Biochemist: The target is Acb2/Tad1 hairpin domain-containing protein, from bacteria, and the binder is a nanobody. Numbering runs sequentially along each chain.
Target sequence: MSERKTEGSVCCESRPETEGEYRVGVSFNPGGNADVDLIKRMAANLIDAVGAAGKDHRCTAIAQTAFEEGAMWAVKSVTKPKRH
Starting nanobody: QVQLVESGGGSVQAGGSLRLSCAASGQTLLIQAVGWFRQAPGKEREGVAALRPLTGSTYYADSVKGRFTVSLDNAKNTVYLQMNSLKPEDTALYYCAASISYGPLTLRPGYYDYWGQGTQVTVSA

Predicted complex (target, then binder):
């Protein structure tokens, strides 16, 4: 989870995982699908942005849930095996 | 998948100027912040300046305020660090770093996900 550093960069102290990163499981990608990584990063950032900017707790929670659910379906779509 | 390449390092006498460049490539639209860091021999890496590409917001370490300026050229996907009135204590290996996570504009290295190889700046008395 905290080890997203590349071999070409100097590693430093890790930062706390964000709410969005936790909710979408941003580092979980056992198949190594680049589209999964992209989708999860974007969804995590959306969840965190609305958490920071939101003025209404109920609307914020609904939005964050929708982004999380959308990420789940998007990951299913981009990892779907070919039909027999 | 962001690649960063620094350039512009070199040797200069105290009081001189240098401009460092950080060329970004790959998924650059995901970049939320770009920071400049430096590490002198025997010292810990320290944040120097940071820029939020979307807004142009900047943040500077107290030790460089008024002397260093960070800026962005969107057309070239390049961030610059203009270093004026250089001092021997500015001698260090300078790194460019990028964050793809939503978060604060910070000089804390742990918030940055991708790092360049570094470019050496040497300021002689």
């Amino acid at each position: 989870m905290s080890e997203r550093k590349t071999e070409g960069s100097v590693c430093c102290e890790s930062r706390p995982e964000t709410e969005g990163e936790y909710r979408v499981g941003v580092s979980f990608n056992p198949g190594g699908n680049a589209d999964v990584d992209l989708i999860k990063r974007m969804a995590a950032n959306l969840i965190d942005a609305v958490g920071a900017a939101g003025k209404d707790h109920r609307c914020t929670a609904i939005a964050q849930t929708a982004f999380e659910e959308g990420a789940m379906w998007a990951v299913k779509s981009v990892t779907k095996p070919k039909r027999h | 998948q962001v690649q960063l390449v620094e350039s512009g390092g070199g040797s200069v006498q105290a009081g001189g100027s240098l401009r460092l460049s950080c060329a970004a490539s790959g998924q650059t639209l995901l970049i939320q912040a770009v920071g400049w860091f430096r590490q002198a021999p025997g010292k810990e890496r320290e944040g120097v300046a940071a820029l939020r590409p979307l807004t142009g917001s900047t943040y500077y370490a107290d030790s460089v305020k008024g002397r260093f300026t960070v800026s962005l050229d969107n057309a070239k996907n390049t961030v610059y660090l203009q270093m004026n009135s250089l001092k021997p204590e500015d001698t260090a290996l300078y790194y460019c770093a990028a964050s793809i996570s939503y978060g604060p504009l910070t000089l804390r290295p742990g918030y940055y996900d991708y790092w360049g190889q570094g470019t050496q700046v040497t300021v002689s008395a």
Every structure and every verdict on binding here comes from computation, and nothing has been measured. The first mutant puts threonine in place of Tyr102, in the CDR3 loop. How would you expect it to compare with the starting design, our first parent?

Structural biologist: Expect weaker binding, going by the prediction. In the parent, the Tyr102 ring packs against Asn45, Asp48, Ala49 and Ala52 on a target helix, and its backbone hydrogen-bonds to Asn45. The model doesn't place the threonine reliably, so its contacts can't be read. A likely reason for the drop is size: threonine is too small to cover what the ring covered. The parent stays as it was.

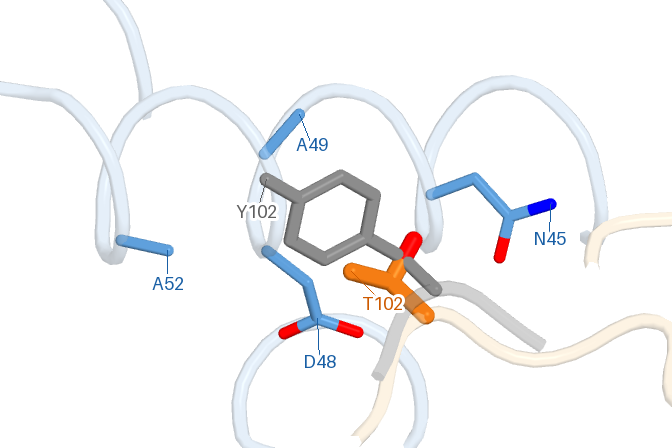
Close-up of threonine (orange) in place of the binder's Tyr102 (gray), with target residues Asn45, Asp48, Ala49 and Ala52 in blue. The close-ups each come from a single predicted structure, whose polar contacts are dashed; the discussion ignores those that don't recur across predictions.

Biochemist: Next, a triple mutant in CDR3: aspartate in place of Ser101, threonine in place of Tyr111 and leucine in place of Tyr114. Does it bind more tightly than the parent?

Structural biologist: No, far less tightly, according to the prediction. Ser101 hydrogen-bonds to the target's Arg15, Glu21 and Arg41, Tyr111 packs on Arg15, and Tyr114 only grazes Arg4. None of the three replacements is placed with confidence. Threonine has no ring to lay on Arg15, which may be part of the loss, but this mutant can't divide the blame among its swaps. It is dropped.

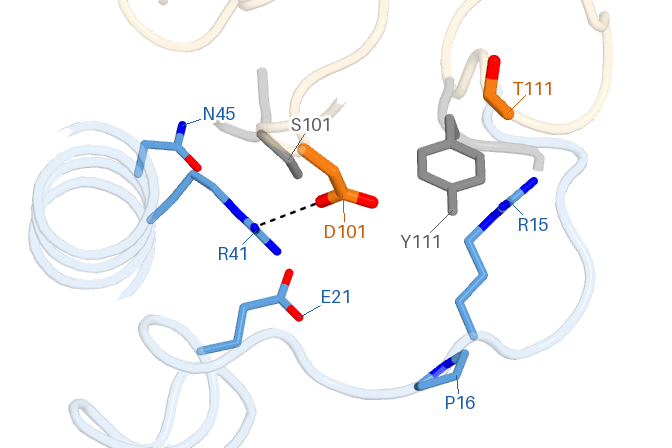
Close-up of aspartate in place of Ser101 and threonine in place of Tyr111, with target residues Arg15, Pro16, Glu21, Arg41 and Asn45.

Biochemist: Then take one of those swaps alone: aspartate in place of Ser101, with everything else as in the parent. How would its affinity compare?

Structural biologist: Much lower than the parent's, as predicted. So this swap is enough by itself to cause a large loss. The serine is small and neutral, and it hydrogen-bonds with two arginines and a glutamate. An acid might be expected to please Arg15 and Arg41, but it also brings a like charge towards Glu21, which may be what hurts. The aspartate's position is uncertain, so the contacts don't settle it. The parent is unchanged.

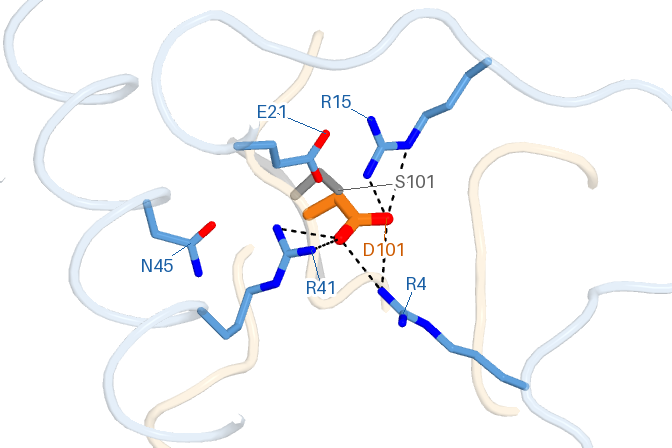
Close-up of aspartate in place of Ser101, with target residues Arg4, Arg15, Glu21, Arg41 and Asn45.

Biochemist: What do three other CDR3 swaps do together: tyrosine in place of Ile100, phenylalanine in place of Tyr102 and valine in place of Pro109?

Structural biologist: They weaken the modelled complex. In the parent, Ile100 packs on Arg41 and its backbone hydrogen-bonds to Asn45, Tyr102 covers its patch of helix, and Pro109 packs on Cys12. The new side chains aren't confidently placed. Phenylalanine keeps the ring at 102 and loses only the hydroxyl, yet with three changes at once nobody can say which one costs the binding. None is kept.

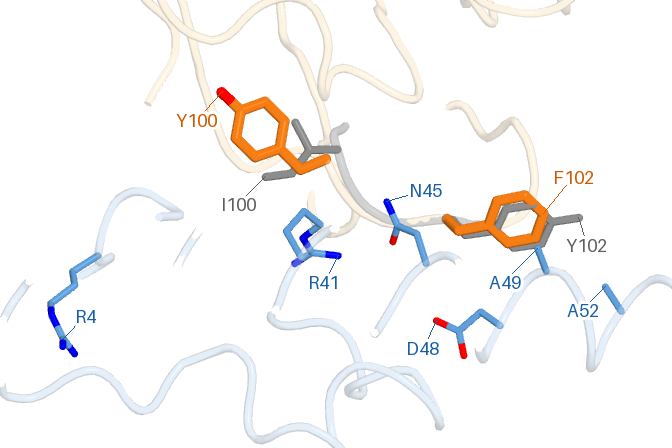
Close-up of phenylalanine in place of Tyr102 and tyrosine in place of Ile100, with target residues Arg4, Arg41, Asn45, Asp48, Ala49 and Ala52.

Biochemist: Another triple from the same parent: alanine in place of Ile100, isoleucine in place of Tyr111 and aspartate in place of Tyr114. What would you expect?

Structural biologist: Expect much weaker binding, by the computed ranking. Alanine has little side chain left to pack on Arg41, and isoleucine gives up the aromatic ring that Tyr111 rests on Arg15. Trimming those two contacts could explain the fall, though Tyr114, which merely brushes Arg4, changes too. The poses are unclear and the effects can't be separated. The parent stands.

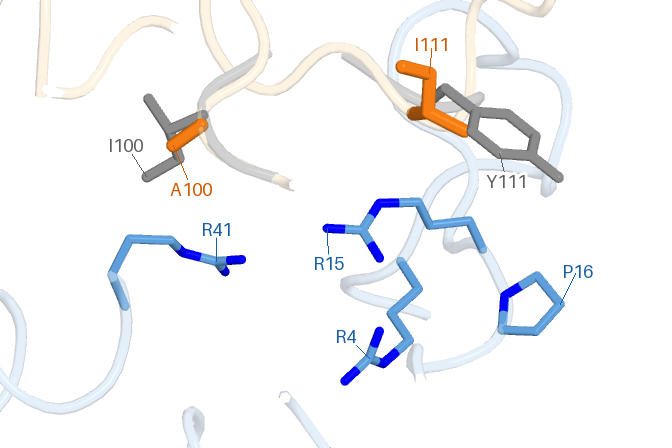
Close-up of alanine in place of Ile100 and isoleucine in place of Tyr111, with target residues Arg4, Arg15, Pro16 and Arg41.

Biochemist: Now Tyr114 by itself, near the end of CDR3, with leucine in its place. Does that mutant bind more tightly than the parent?

Structural biologist: No, about as tightly, the prediction says. The tyrosine has only a marginal contact with Arg4, and the leucine has no lasting contact with the target at all. The binder's pose shifts somewhat, but little was at stake in this side chain. With no gain, the swap isn't adopted.

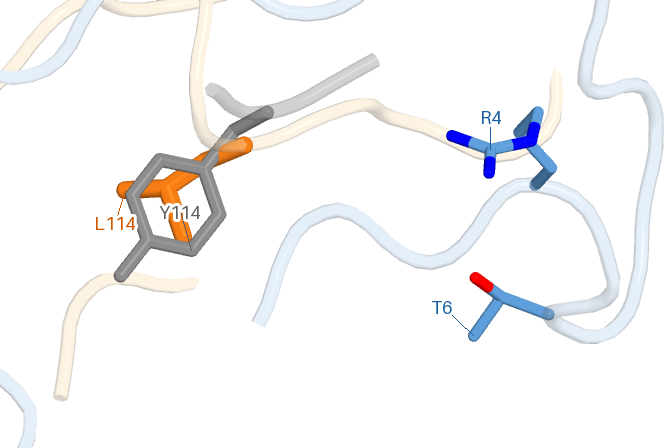
Close-up of leucine in place of Tyr114, with target residues Arg4 and Thr6.

Biochemist: Imagine the parent with serine in place of Gly110, also in CDR3. How would its affinity compare?

Structural biologist: Comparable, as modelled. Gly110 skims past Cys12, Glu13, Ser14 and Arg15 without really engaging them. The serine does pack on Glu13 and Ser14, yet the ranking hardly moves. A small polar side chain probably adds too little contact here to matter. Glycine stays in the parent.

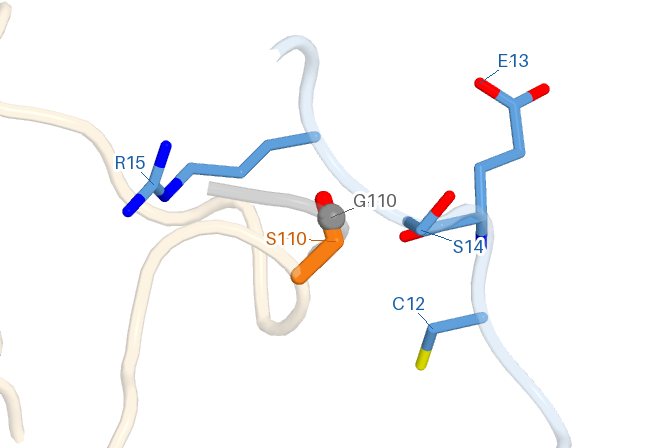
Close-up of serine in place of Gly110, with target residues Cys12, Glu13, Ser14 and Arg15.

Biochemist: Back to Tyr102. What does alanine in its place do to the strength of the complex?

Structural biologist: It weakens it, in the prediction. This removes nearly the whole side chain that lies over Asn45, Asp48, Ala49 and Ala52, and the model gives no dependable position for what remains. Like threonine, alanine is probably too small to fill the space. Tyr102 is retained.

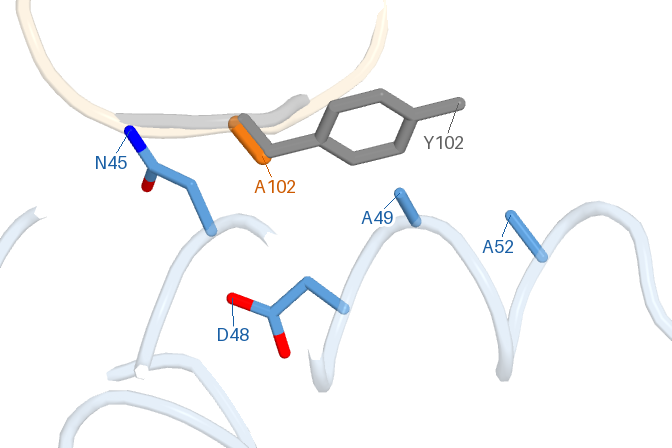
Close-up of alanine in place of Tyr102, with target residues Asn45, Asp48, Ala49 and Ala52.

Biochemist: Moving to CDR1: phenylalanine in place of Leu29, which has no steady contact with the target in the parent. What would you expect?

Structural biologist: Expect stronger binding, by prediction. The phenylalanine packs on Leu38, a helix residue that the neighbouring Leu30 already touches. The binder's Trp115 also gains packing on Val10. The larger, greasy ring probably reaches a hydrophobic spot that leucine didn't. This swap is carried forward, so the parent now has Phe29.

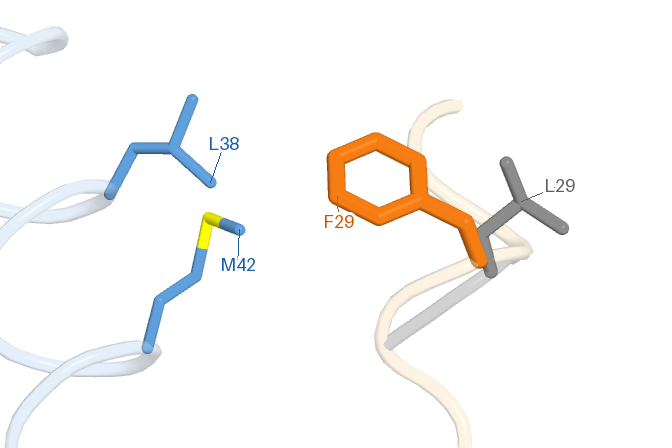
Close-up of phenylalanine in place of Leu29, with target residues Leu38 and Met42.

Biochemist: On that new parent, try aspartate in place of Tyr102. Does it bind more tightly?

Structural biologist: No, far less tightly, as computed. The ring's packing on the helix is at stake again, and this time a negative charge arrives where the target has an acid of its own, Asp48. Lost bulk plus like charges would fit a bigger penalty than alanine or threonine brought, though the aspartate isn't confidently placed. The parent keeps its tyrosine.

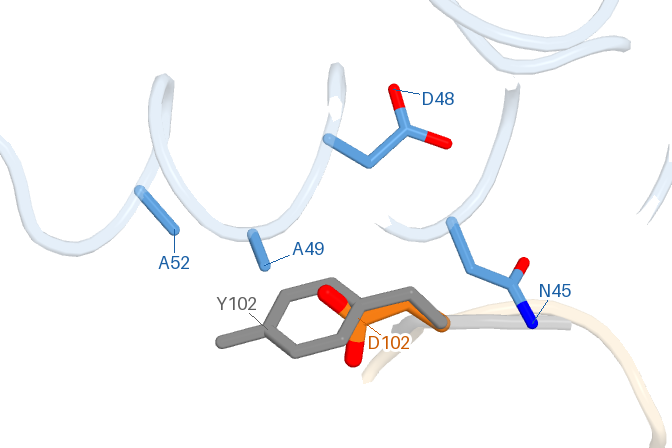
Close-up of aspartate in place of Tyr102, with target residues Asn45, Asp48, Ala49 and Ala52.

Biochemist: And tyrosine in place of Ser101, the small residue that hydrogen-bonds to Arg15, Glu21 and Arg41? How would the affinity compare with the parent's?

Structural biologist: Roughly unchanged, by prediction. The tyrosine gives up those hydrogen bonds and packs on Arg15 and Thr18 instead. The pose shifts, and Tyr102 loses its packing on Ala52. One plausible reading is that the new aromatic contact about pays for the lost polar ones. Serine remains in the parent.

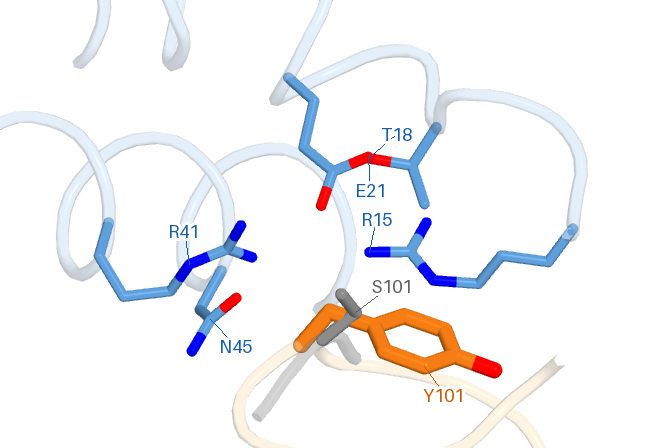
Close-up of tyrosine in place of Ser101, with target residues Arg15, Thr18, Glu21, Arg41 and Asn45.

Biochemist: Same position, opposite charge from the aspartate: lysine in place of Ser101. What does it do to the complex?

Structural biologist: It weakens it, according to the model. The lysine packs on Arg15 and Arg41, but its positive charge sits close to Arg15, and that repulsion is a likely cost. The pose moves as well, and both Arg45 and Trp115 of the binder lose their packing on the target's Val10. The swap is discarded.

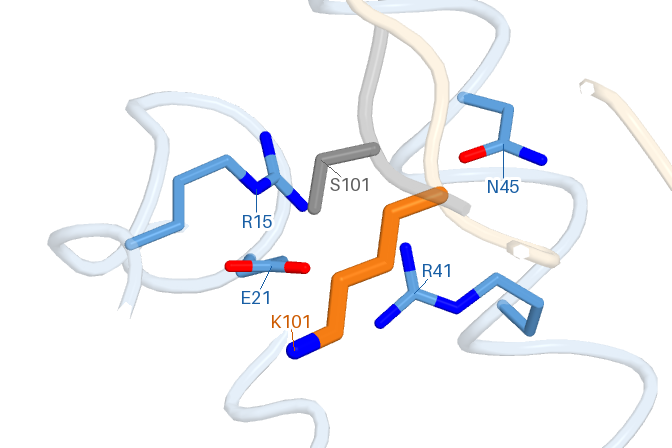
Close-up of lysine in place of Ser101, with target residues Arg15, Glu21, Arg41 and Asn45.

Biochemist: Return to CDR1, with arginine in place of the parent's Phe29. What would you expect?

Structural biologist: Expect weaker binding, the prediction suggests. Phe29 packs on Leu38, whereas the arginine finds no stable partner on the target and the pose shifts. A charged side chain is a poor match for a greasy leucine, which probably accounts for the loss. Phe29 stays.

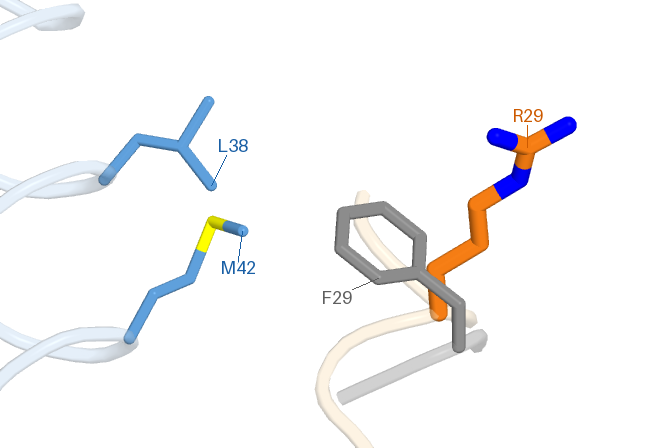
Close-up of arginine in place of Phe29, with target residues Leu38 and Met42.

Biochemist: Arg108, in CDR3, has no steady contact with the target. Does tyrosine in its place make the binder hold more tightly than the parent?

Structural biologist: No, less tightly, in the computed ranking. The tyrosine makes only faint contact with Glu3 and Glu13. Meanwhile the pose shifts, and Arg45 and Trp115 lose their packing on Val10. Those distant losses may matter more than anything at 108 itself, but the contacts don't show why the swap causes them. Arg108 is left in place.

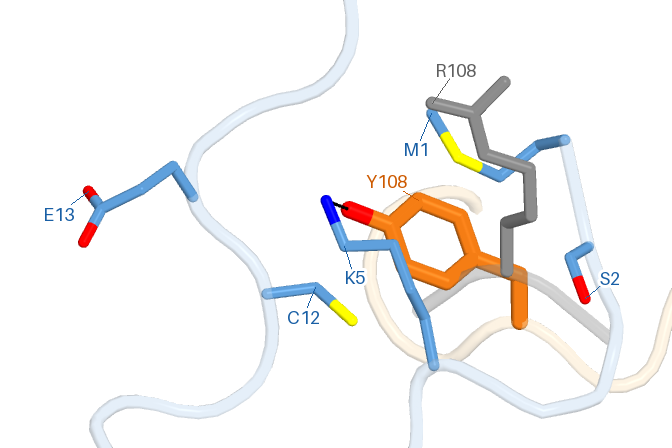
Close-up of tyrosine in place of Arg108, with target residues Met1, Ser2, Lys5, Cys12 and Glu13.

Biochemist: Now the other CDR1 contact. Leu30 packs on Leu38 and Arg41 in the current parent. How would histidine in its place compare?

Structural biologist: Much lower affinity than the parent, as predicted. Histidine is more polar than leucine, so it is probably a worse partner for Leu38. Its placement is too uncertain to say which contacts survive. The parent is still the version with Phe29 as its only change.

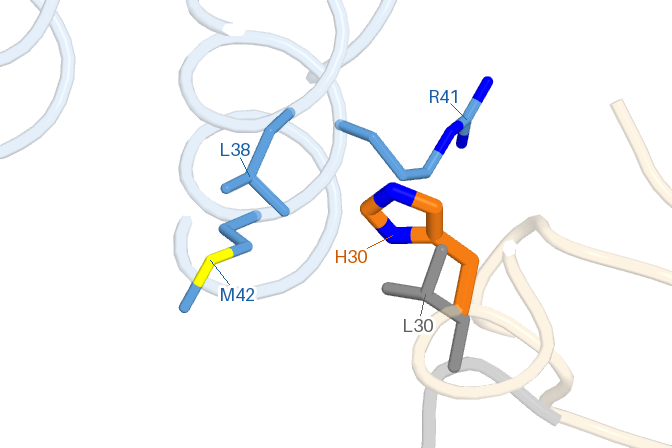
Close-up of histidine in place of Leu30, with target residues Leu38, Arg41 and Met42.

Biochemist: In CDR3 again, what does tryptophan in place of Tyr111 do, given that the tyrosine packs on Arg15?

Structural biologist: It strengthens the predicted complex. The tryptophan still packs on Arg15 and extends onto Pro16 and Thr18 in the same target loop. Pro109 picks up packing on Glu13, while Tyr102 gives up Ala52. The larger aromatic surface probably explains the gain. Trp111 is carried forward, so the parent now combines it with Phe29.

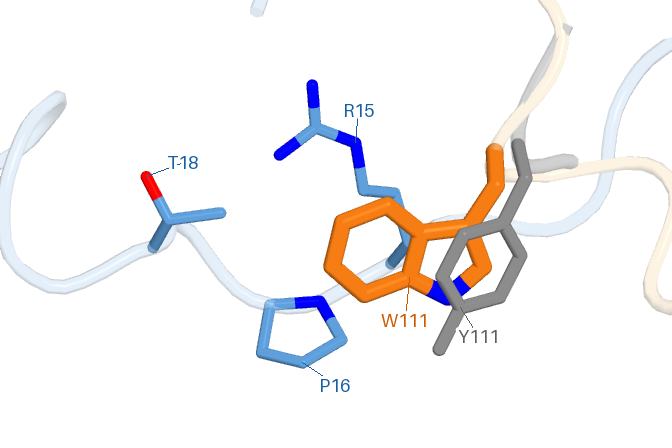
Close-up of tryptophan in place of Tyr111, with target residues Arg15, Pro16 and Thr18.

Biochemist: From that parent, a triple: phenylalanine in place of Ile100, valine in place of Gly110 and valine in place of Tyr114. What would you expect?

Structural biologist: Expect roughly unchanged binding, by prediction. Phe100 still packs on Arg41, and its backbone hydrogen-bonds to Arg41 as well as Asn45. Val110 packs on Ser14 and Arg15, where glycine only skimmed the surface. Against that, Tyr114 in this parent hydrogen-bonds to Arg4 and packs on it, and valine loses both. Pro109 also comes off Glu13 as the pose shifts. Gains and losses may simply cancel, and the parent stays put.

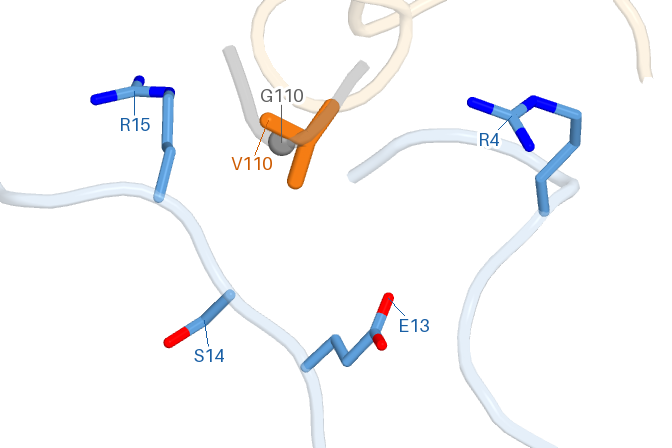
Close-up of valine in place of Gly110, with target residues Arg4, Glu13, Ser14 and Arg15.

Biochemist: A related triple keeps Tyr114: phenylalanine in place of Ile100, isoleucine in place of Gly103 and valine in place of Gly110. Does it bind more tightly than the parent?

Structural biologist: Yes, more tightly, as modelled. Phe100 makes the same contacts as in the last mutant, and Val110 packs on Arg15 and Pro16. Ile103 barely meets Thr18. Elsewhere, Leu30 gains packing on Arg41 and the binder's Asp113 forms a salt bridge with Arg15, while Tyr102 loses its backbone hydrogen bond to Asn45 and Pro109 loses Glu13. The added greasy surface may help, but the credit belongs to the set. Set beside the previous triple, either Ile103 or the retained Tyr114 could make the difference. All three swaps join Phe29 and Trp111 in the parent.

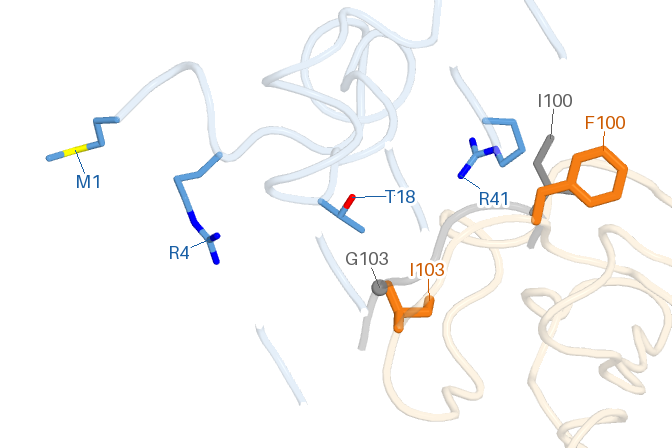
Close-up of phenylalanine in place of Ile100 and isoleucine in place of Gly103, with target residues Met1, Arg4, Thr18 and Arg41.

Biochemist: On this parent, put glutamate in place of Leu30. How would its affinity compare?

Structural biologist: Far lower than the parent's, by prediction. The glutamate still packs on Leu38 but no longer on Arg41, and Tyr102 even regains its backbone hydrogen bond to Asn45. The contact changes alone look too modest for so large a drop. A charge pressed against greasy Leu38 is a likely cost, in keeping with the poor showing of histidine. Leu30 is kept.

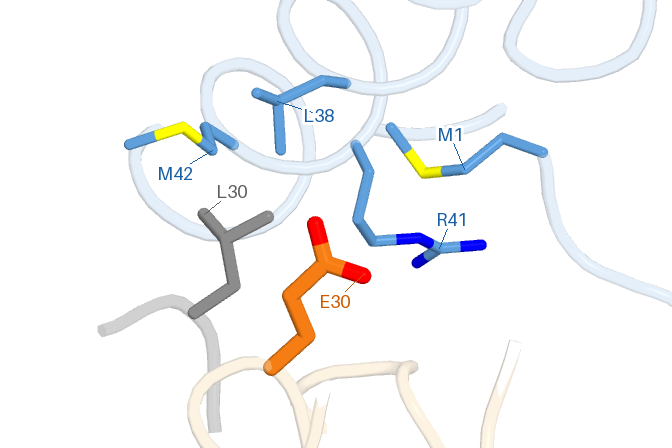
Close-up of glutamate in place of Leu30, with target residues Met1, Leu38, Arg41 and Met42.

Biochemist: So which design finishes as the best, and what does it look like?

Structural biologist: The last parent, with Phe29, Phe100, Ile103, Val110 and Trp111. It is predicted to bind far better than the starting design, though the modelled interface earns only moderate confidence.
Final nanobody: QVQLVESGGGSVQAGGSLRLSCAASGQTFLIQAVGWFRQAPGKEREGVAALRPLTGSTYYADSVKGRFTVSLDNAKNTVYLQMNSLKPEDTALYYCAASFSYIPLTLRPVWYDYWGQGTQVTVSA

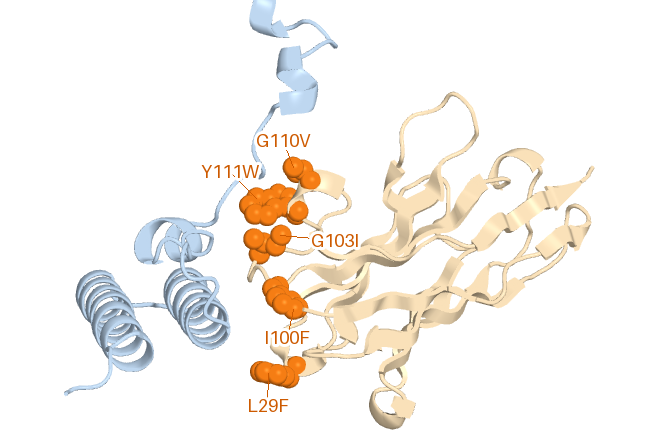
The whole final complex, with the target in pale blue, the binder in pale orange and the side chains that differ from the start as orange spheres.

Biochemist: What does this target want from a binder, then?

Structural biologist: The predictions favor greasy side chains in CDR1 facing Leu38. Phenylalanine at 29 beats both leucine and arginine, and leucine at 30 beats histidine and glutamate, so polar or charged groups are best avoided there.

At 102, they favor a large aromatic over Asn45, Asp48 and Ala49. Alanine and threonine fall short, and aspartate does worse still. Phenylalanine was tried only alongside other swaps, so the value of the tyrosine's hydroxyl remains open.

At 101, a small neutral serine that hydrogen-bonds to Arg15 and Glu21 serves well, and tyrosine is tolerated. Either charge is predicted to hurt, the negative one more.

At 111, the target's loop from Arg15 to Thr18 suits a broad aromatic, and tryptophan outranks tyrosine. Threonine and isoleucine appeared only in mutants that did poorly as a whole, so they are doubtful rather than excluded.

Biochemist: And the positions that changed together?

Structural biologist: Phenylalanine at 100, with its backbone hydrogen bonds to Arg41 and Asn45, and valine at 110, against Arg15 and Pro16, look favorable as part of a set that includes isoleucine at 103. None has been isolated. Position 114 tolerates leucine in the early parent, but its tyrosine may matter more once it engages Arg4. Asp113 is worth keeping for its modelled salt bridge with Arg15. Arg108 also seems better left alone, even though it touches nothing steadily: replacing it with tyrosine is predicted to cost binding, for reasons the contacts only partly show.